# Design review: a nanobody against a putative transcriptional regulator

The surface this nanobody covers on its target, a putative transcriptional regulator, combines a cluster of glutamates, a hydrophobic patch around a tyrosine, and a largely nonpolar stretch near the C-terminus. All structures and outcomes here are computed, not measured, and reflect how a structure prediction model scores each variant's interface.

Target sequence: MEKKYLEHIVSLEELKASHYRVLLLLNIDKLTQTDIARKLDIKRQNVNKIFKTLIEYGLIEEVETVGKSKFFKAVDPKKINLNIPGQLKFV

Starting nanobody: EVQLVESGGGLVQPGRSLTLSCAASGFTVSRYINGWYRQAPGKQRELVAAIFAVVTYYADSVKGRFTISRDNAKNSIYLQMNSLRPEDTALYYCAARSLNGKKDYWGQGTQVTVSS

Predicted complex (target, then binder):
């Protein structure tokens, strides 16, 4: 995982332990919200709130739909646009 | 419905100050890279300042004079413009851009004119 990505993600004060646990699982596998709820033993409604936050940030995205099941994965850290012009290169 | 609304522009004398405001609705502003852009007649649009999390950026032409800030409770972004010069005259736009580059929101612009 990119060093710059990690440094930036930990600076997001809105994100709590549960957000990070979800993000880490989605860096490993593509999973549904039901998978996440089961793996982390948290309620589906809480998973949905976490997903909405992470999706709006642009940190996770839907990658596949199989029937009615929507699979998500973390956006590839190398594709995250952390390039603020002038600061510019979180490289 | 997503909206960014700029305000605070106007006509000011050189050396004076203005504060631009950008009110966001329909999304949480702190989850995006927020920027102020400007475009003078006959010129290309340029980035003036940007903010995300704890990181800020300023164009060289405005460093030390302009300050970008964010108020999460008001879902708003500000540009404090001090020591204004005639060359700061432009239409100023507020923008929000998602980290994955798939969302890009713009306001309508607010005019700043610096003249005697």
């Amino acid at each position: 995982m990119e060093k710059k990505y990690l440094e930036h993600i930990v600076s997001l004060e809105e994100l709590k332990a549960s957000h990070y646990r979800v993000l880490l699982l989605l860096n490993i596998d593509k999973l549904t919200q039901t998978d996440i709820a089961r793996k982390l033993d948290i309620k589906r409604q809480n998973v949905n709130k976490i997903f909405k936050t992470l999706i709006e940030y642009g940190l996770i995205e839907e990658v596949e739909t199989v029937g009615k099941s929507k699979f998500f994965k973390a956006v590839d850290p190398k594709k995250i646009n952390l390039n603020i012009p002038g600061q510019l290169k979180f490289v | 419905e997503v909206q960014l609304v700029e305000s605070g522009g106007g006509l000011v004398q050189p050396g004076r100050s203005l504060t631009l405001s950008c009110a966001a609705s329909g999304f949480t502003v702190s989850r995006y890279i927020n920027g102020w852009y400007r475009q003078a007649p006959g010129k290309q649009r340029e980035l003036v300042a940007a903010i995300f999390a704890v990181v800020t950026y300023y164009a060289d032409s405005v460093k030390g004079r302009f300050t970008i800030s964010r108020d999460n409770a008001k879902n708003s972004i500000y540009l404090q413009m001090n020591s204004l010069r005639p060359e700061d005259t432009a239409l100023y736009y507020c923008a929000a851009r998602s980290l994955n580059g798939k969302k890009d929101y713009w306001g309508q612009g607010t005019q700043v004119t610096v003249s005697s």

Numbering is sequential along each chain and follows no antibody scheme. Each design modifies the incumbent, the best design so far, initially the starting nanobody.

## The hydrophobic patch and its neighbours

Design 1 changes binder Asn34 to Thr and Phe52 to Tyr. Asn34 has no consistent target contact, while Phe52, in CDR2, rests against target Leu12 and Tyr57. The design ranks far worse and cannot be placed reliably on the target. The added hydroxyl may suit this nonpolar site poorly, though either change could be responsible.

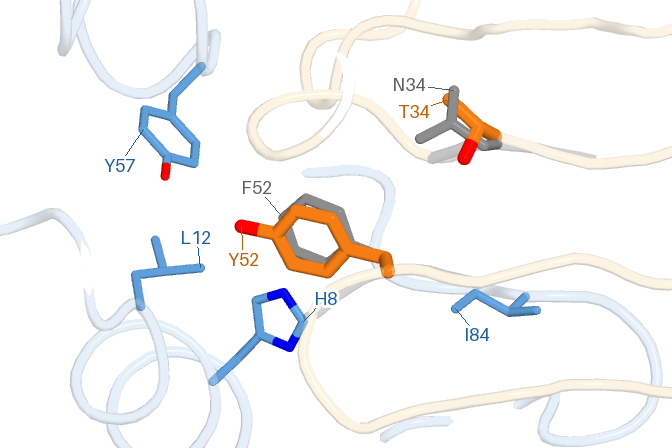
Phe52 to Tyr and Asn34 to Thr are overlaid on the incumbent's pose, with old side chains gray, new ones orange, and target His8, Leu12, Tyr57 and Ile84 blue. Only one of the repeated predictions is pictured each time, with dashes for its possible hydrogen bonds; only those that persist from model to model count as bonds in the text.

Design 2 changes binder Arg31 to Glu and Leu99 to Val. Arg31, in CDR1, forms salt bridges with target Glu14 and Glu56 and lies against Thr53 and Tyr57. Leu99, in CDR3, nestles among target Tyr57, Leu59 and Ile80, with a backbone hydrogen bond to Asn81. The pair is predicted to impair binding severely, and no dependable pose emerges. Charge repulsion and valine's shorter reach are both plausible causes.

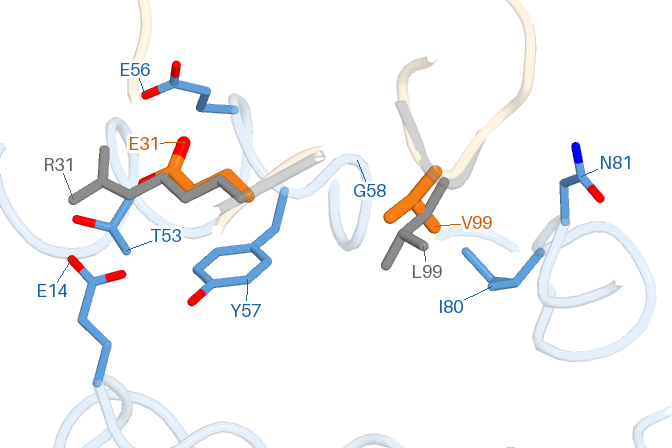
Leu99 to Val and Arg31 to Glu are overlaid on the incumbent's pose near target Glu14, Glu56, Tyr57 and Ile80.

Design 3 changes binder Phe52 to Thr and Leu99 to Glu, replacing residues that both touch target Tyr57. It is far inferior by the score, with an uncertain placement. Removing a ring and adding a charge probably spoils the hydrophobic contact.

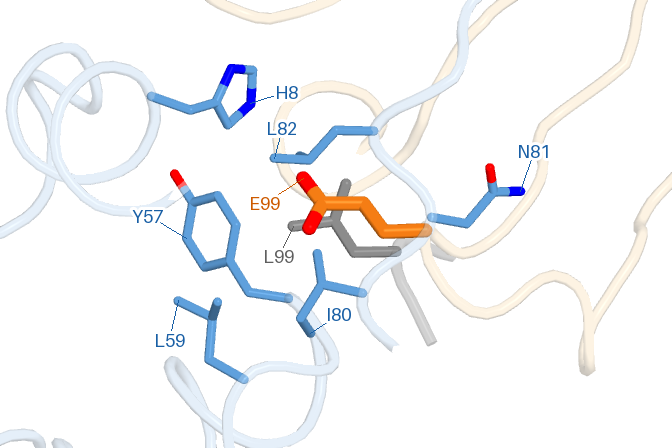
Leu99 to Glu is overlaid on the incumbent's pose near target Tyr57, Leu59 and Ile80.

Design 4 changes the same hydrophobic contacts, binder Phe52 to Gln and Leu99 to Met. It underperforms badly in silico and finds no convincing pose. Methionine stays nonpolar, which casts suspicion on the lost ring, but the effects are not separated.

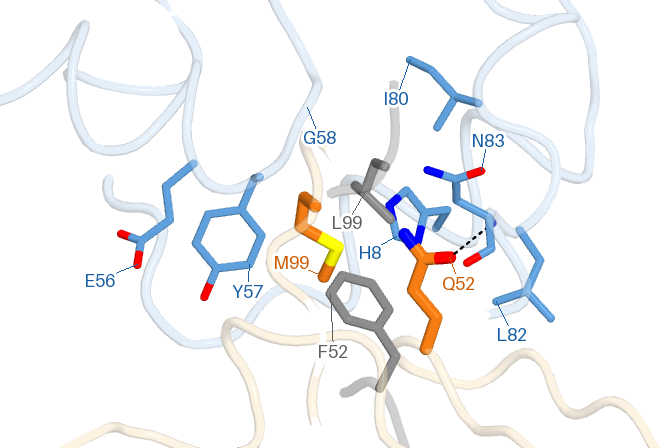
Leu99 to Met and Phe52 to Gln appear with target His8, Tyr57 and Ile80.

## The acidic cluster and the CDR3 contacts

Design 5 changes binder Ser30 to Ile and Arg31 to Phe. The serine grazes target Tyr57, and the arginine pairs with Glu14 and Glu56. The result ranks far worse, leaving the complex poorly defined. Nonpolar side chains presumably offer these glutamates little.

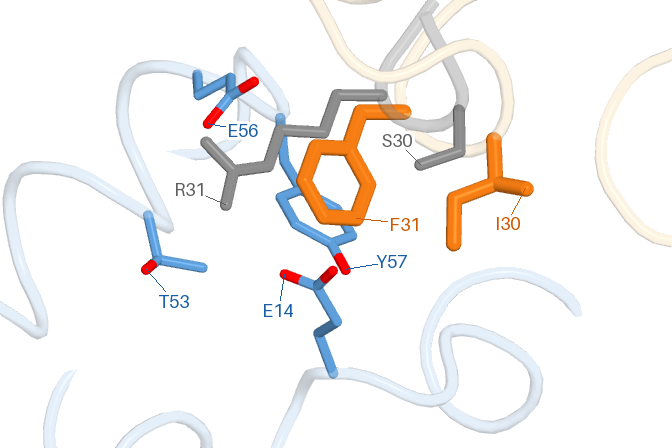
Arg31 to Phe and Ser30 to Ile appear with target Glu14, Thr53, Glu56 and Tyr57.

Design 6 changes binder Thr28 to Arg and Asn34 to Thr. Thr28 hydrogen-bonds through its backbone to target Glu56, while Asn34 lacks a regular partner on the target. The combination is predicted to be very harmful. No trustworthy pose remains, and the original contacts do not explain the loss.

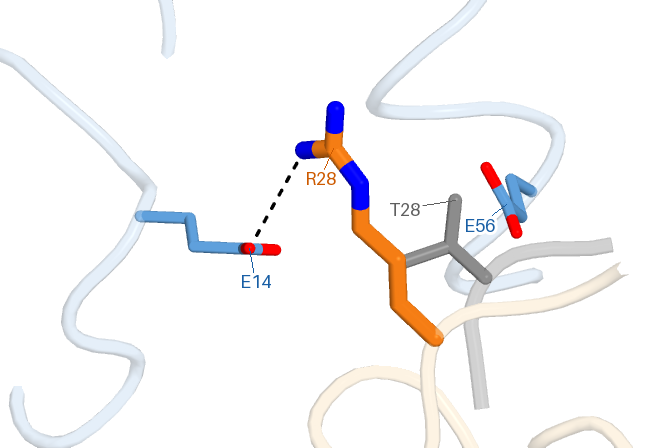
Thr28 to Arg appears with target Glu14 and Glu56.

Design 7 changes binder Arg31 to Trp, at the glutamates, and the binder's own Tyr57 to Gly, where CDR2 meets target Ile84. By the score it is much inferior, and its position is unresolved. Tryptophan cannot form salt bridges, and glycine may loosen CDR2.

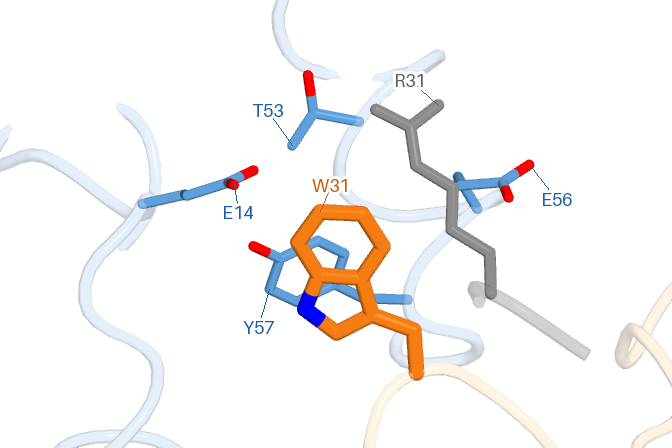
Arg31 to Trp appears with target Glu14, Thr53, Glu56 and Tyr57.

Design 8 changes binder Leu99 to Pro and Asn100 to Ser. Leu99 occupies the hydrophobic patch, and Asn100 touches target Gly58 and Val75. The design ranks worse and has no reliable pose. Proline lacks a backbone NH and restricts the loop, which could disturb the pairing with target Asn81.

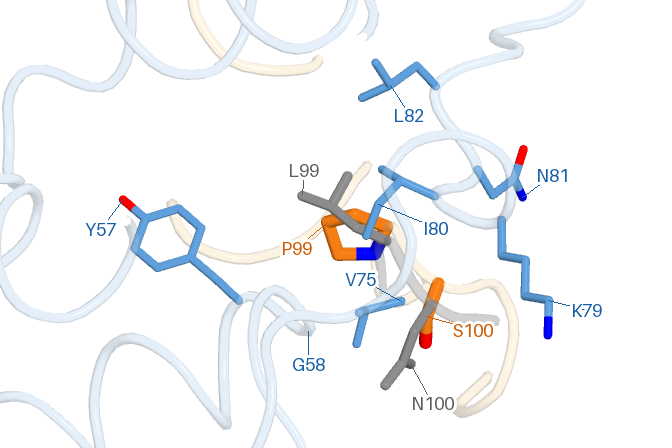
Leu99 to Pro and Asn100 to Ser are overlaid on the incumbent's pose near target Gly58, Val75, Ile80 and Asn81.

Design 9 changes binder Arg31 to Ala and Lys102 to Glu. Both form salt bridges, Arg31 with target Glu14 and Glu56, and Lys102 with Glu61. The changes are predicted to impair binding greatly, and the placement is again doubtful. Making the binder more negative likely works against this acidic surface.

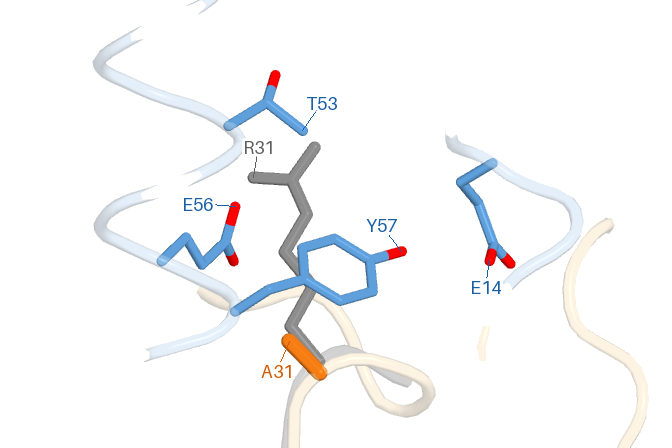
Arg31 to Ala appears with target Glu14, Thr53, Glu56 and Tyr57.

## The rim of the site

Design 10, still built on the starting nanobody, changes binder Val54 to Lys and Ser98 to Gln. Val54 makes no lasting contact, and Ser98 only brushes target Glu56. It strongly outperforms the start in silico and becomes the incumbent. Lys54 forms a salt bridge with target Glu13, while Gln98 hydrogen-bonds to the backbone of target Ile55 and Glu56 and lies against Gly58. Binder Leu47 loses its contact with target Pro85. The longer side chains seem to reach unused polar partners, though neither can be credited alone.

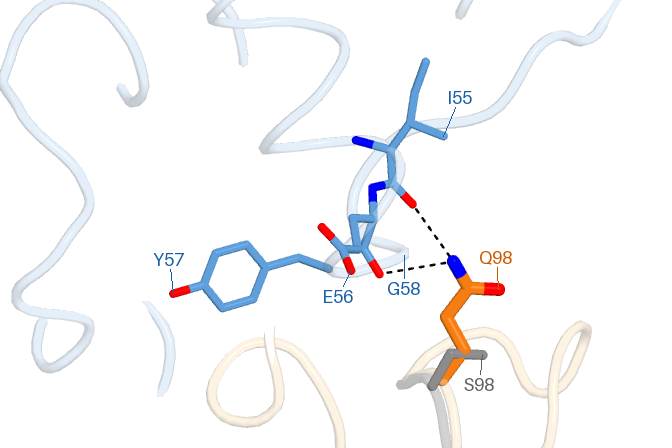
Ser98 to Gln appears with target Ile55, Glu56, Tyr57 and Gly58.

Design 11 changes binder Tyr32 to Arg and Ala53 to Phe. Tyr32 leans on and hydrogen-bonds to target Glu56, and Ala53 skims Ser11 and Leu12. The design ranks far worse than the incumbent, with no credible pose. Phenylalanine may be too bulky, or arginine a poor substitute for the ring.

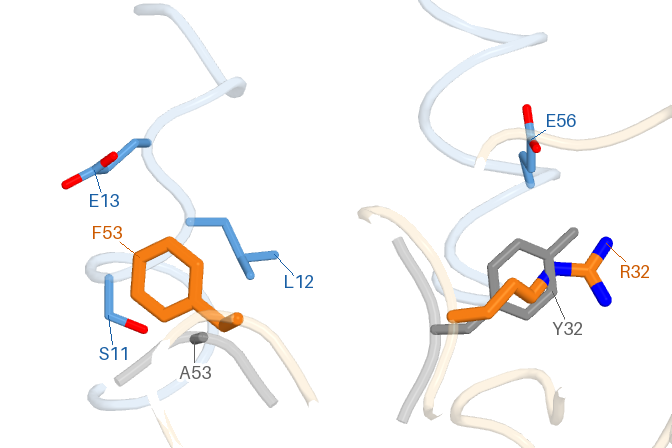
Ala53 to Phe and Tyr32 to Arg appear with target Ser11, Leu12, Glu13 and Glu56.

Design 12 changes binder Ser30 to Arg and Tyr57 to Thr. Ser30 lightly touches target Tyr57, while binder Tyr57 now only grazes target Gln87, Leu88 and Lys89. The pair is predicted to improve binding, and both changes join the incumbent. The pose shifts, with Arg30 forming a salt bridge to target Glu14 and Thr57 resting on target Gln87 and hydrogen-bonding to its backbone. Either new contact, or the shift itself, could explain the gain.

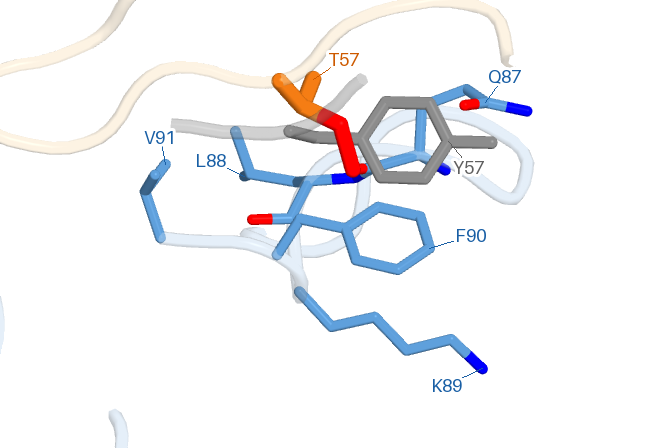
Binder Tyr57 to Thr appears with target Gln87 through Val91.

## The loops around target Glu56 and the C-terminal stretch

Design 13 changes binder Thr28 to Arg and Asn100 to Ser. The backbone of Thr28 bonds to target Glu56, and Asn100 sits against Gly58. The design is inferior by the score. Both contacts persist, so they do not account for the decline.

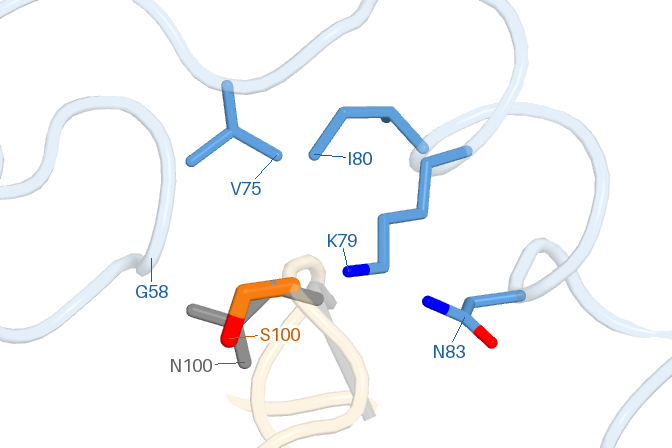
Asn100 to Ser appears with target Gly58, Val75 and Ile80.

Design 14 changes binder Thr28 to Arg, beside target Glu56, and Val55 to Arg, where the valine touches target Leu88. It underperforms heavily in silico. The binder shifts, Arg28 loses the backbone bond, and Arg55 hydrogen-bonds to target His8 and the backbone of Leu82. Binder Tyr37, Arg97 and Leu99 gain contacts with target Phe90, Leu88 and His8, respectively. A long charged residue at a nonpolar contact may force a poorer arrangement despite these additions.

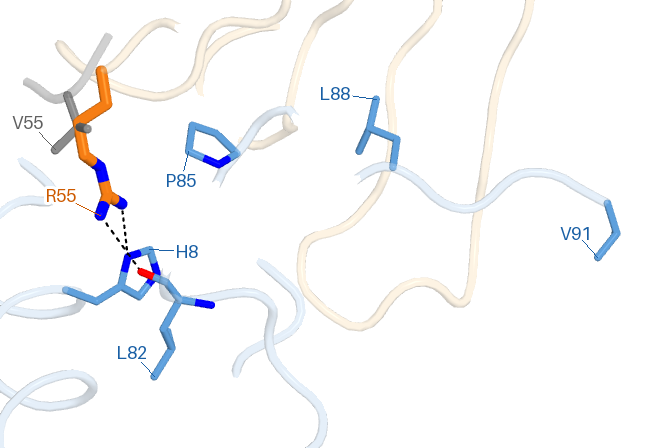
Val55 to Arg appears with target His8, Leu82 and Leu88.

Design 15 changes binder Arg31 to Phe and Gly101 to Ser. Besides its salt bridges, Arg31 now hydrogen-bonds to target Thr53, while Gly101 has no stable contact. The design ranks far worse. Phe31 still lies against target Glu14, Glu56 and Tyr57, but the arginine's polar interactions vanish, as do the hydrogen bonds from binder Thr28 and Tyr32 to Glu56. New contacts from binder Ser101 and Arg97 to target Asn81, and from binder Tyr37 to target Pro85, apparently cannot compensate.

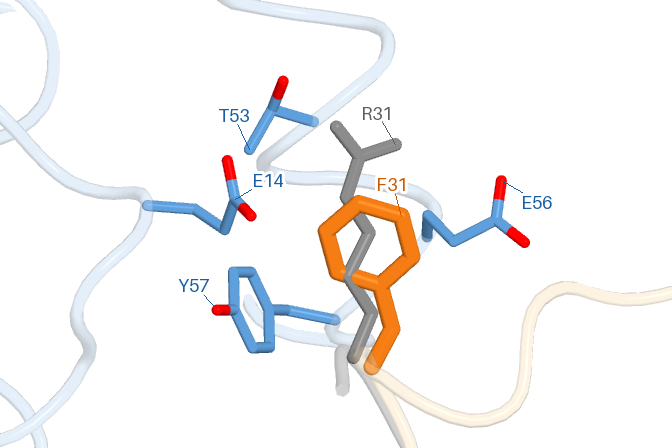
Arg31 to Phe appears with target Glu14, Thr53, Glu56 and Tyr57.

Design 16 changes binder Tyr32 to Phe and Ala53 to Val. The tyrosine hydrogen-bonds to target Glu56, and the alanine just reaches Ser11 and Leu12. The pair is predicted to be harmless, ranking about level, and the incumbent stays. Phe32 keeps the ring contact without the hydrogen bond, Val53 remains peripheral, and binder Lys54 loses its packing against target Glu13. The ring at position 32 may therefore matter more than its hydroxyl.

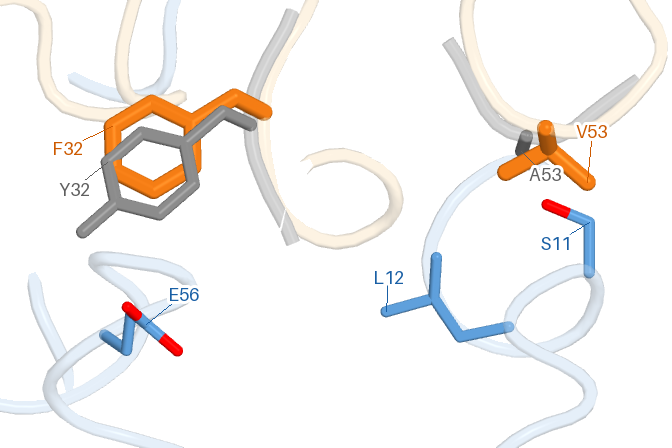
Tyr32 to Phe and Ala53 to Val appear with target Ser11, Leu12 and Glu56.

Design 17 changes binder Arg31 to Tyr and Ala50 to Val. Arg31 bridges the target glutamates, and Ala50 has no regular contact. The score marks it as far inferior. Val50 reaches target Ile84, but Tyr31 covers target Glu14, Glu56 and Tyr57 without salt bridges, and binder Thr28 loses its backbone bond. Packing again seems a poor replacement for charge.

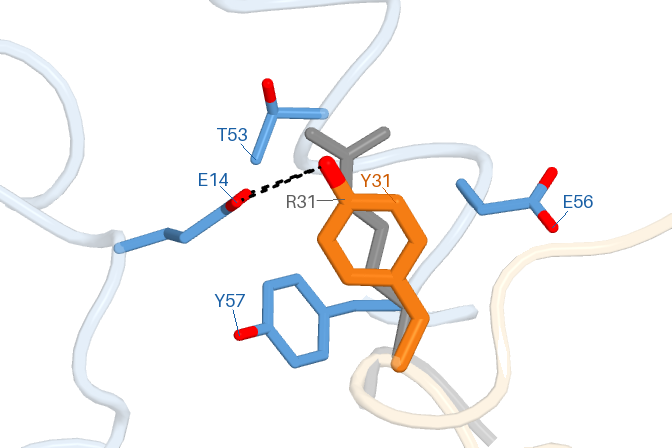
Arg31 to Tyr appears with target Glu14, Thr53, Glu56 and Tyr57.

Design 18 changes binder Thr57 to Asp and Gln98 to Tyr. Both hydrogen-bond to the target backbone, Thr57 at Gln87 and Gln98 at Ile55 and Glu56. The changes are predicted to be strongly harmful, and no pose is well supported. Aspartate's side chain cannot donate a hydrogen bond, and tyrosine may not fit where glutamine does.

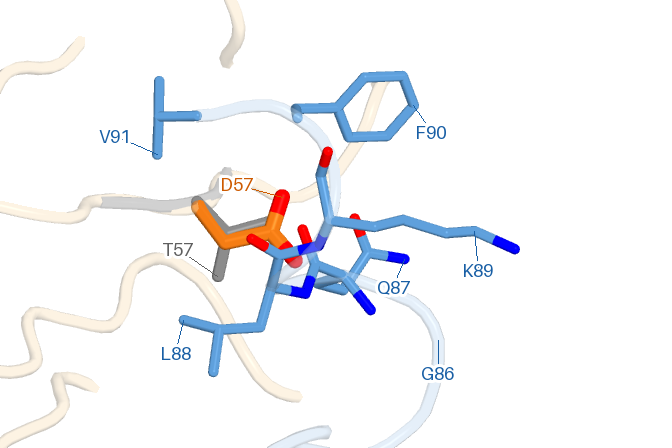
Thr57 to Asp is overlaid on the incumbent's pose near target Gly86 through Val91.

## The whole interface

The best overall is design 12, carrying Ser30 to Arg, Val54 to Lys, Tyr57 to Thr and Ser98 to Gln. It ranks far better than the start, and its predicted interface is moderately confident.

Final nanobody: EVQLVESGGGLVQPGRSLTLSCAASGFTVRRYINGWYRQAPGKQRELVAAIFAKVTTYADSVKGRFTISRDNAKNSIYLQMNSLRPEDTALYYCAARQLNGKKDYWGQGTQVTVSS

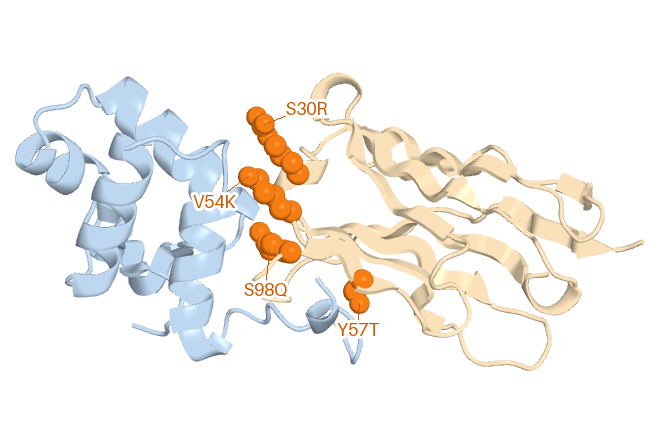
The final complex shows the target in pale blue and the binder in pale orange, with side chains that differ from the start as orange spheres.

Because every design pairs its changes, preferences at single positions are inferences. The predictions favor positive binder residues facing the target's glutamates: Arg31 at Glu14 and Glu56, Arg30 at Glu14, Lys54 at Glu13 and Lys102 at Glu61. They favor keeping binder Phe52 and Leu99 on the hydrophobic patch around target Tyr57, an aromatic ring at 32, and small nonpolar residues at 53 and 55. At the rim, they favor neutral polar side chains that reach the target backbone, as Gln98 and Thr57 do.

The predictions argue most consistently against replacing binder Arg31, and also against acidic residues at 57, 99 or 102. Designs with threonine at 34 rank poorly too, although the original asparagine makes no steady contact. Added positive charge appears to need an acidic partner within reach of the side chain, since every design with arginine at 28 or 55 ranks below its incumbent.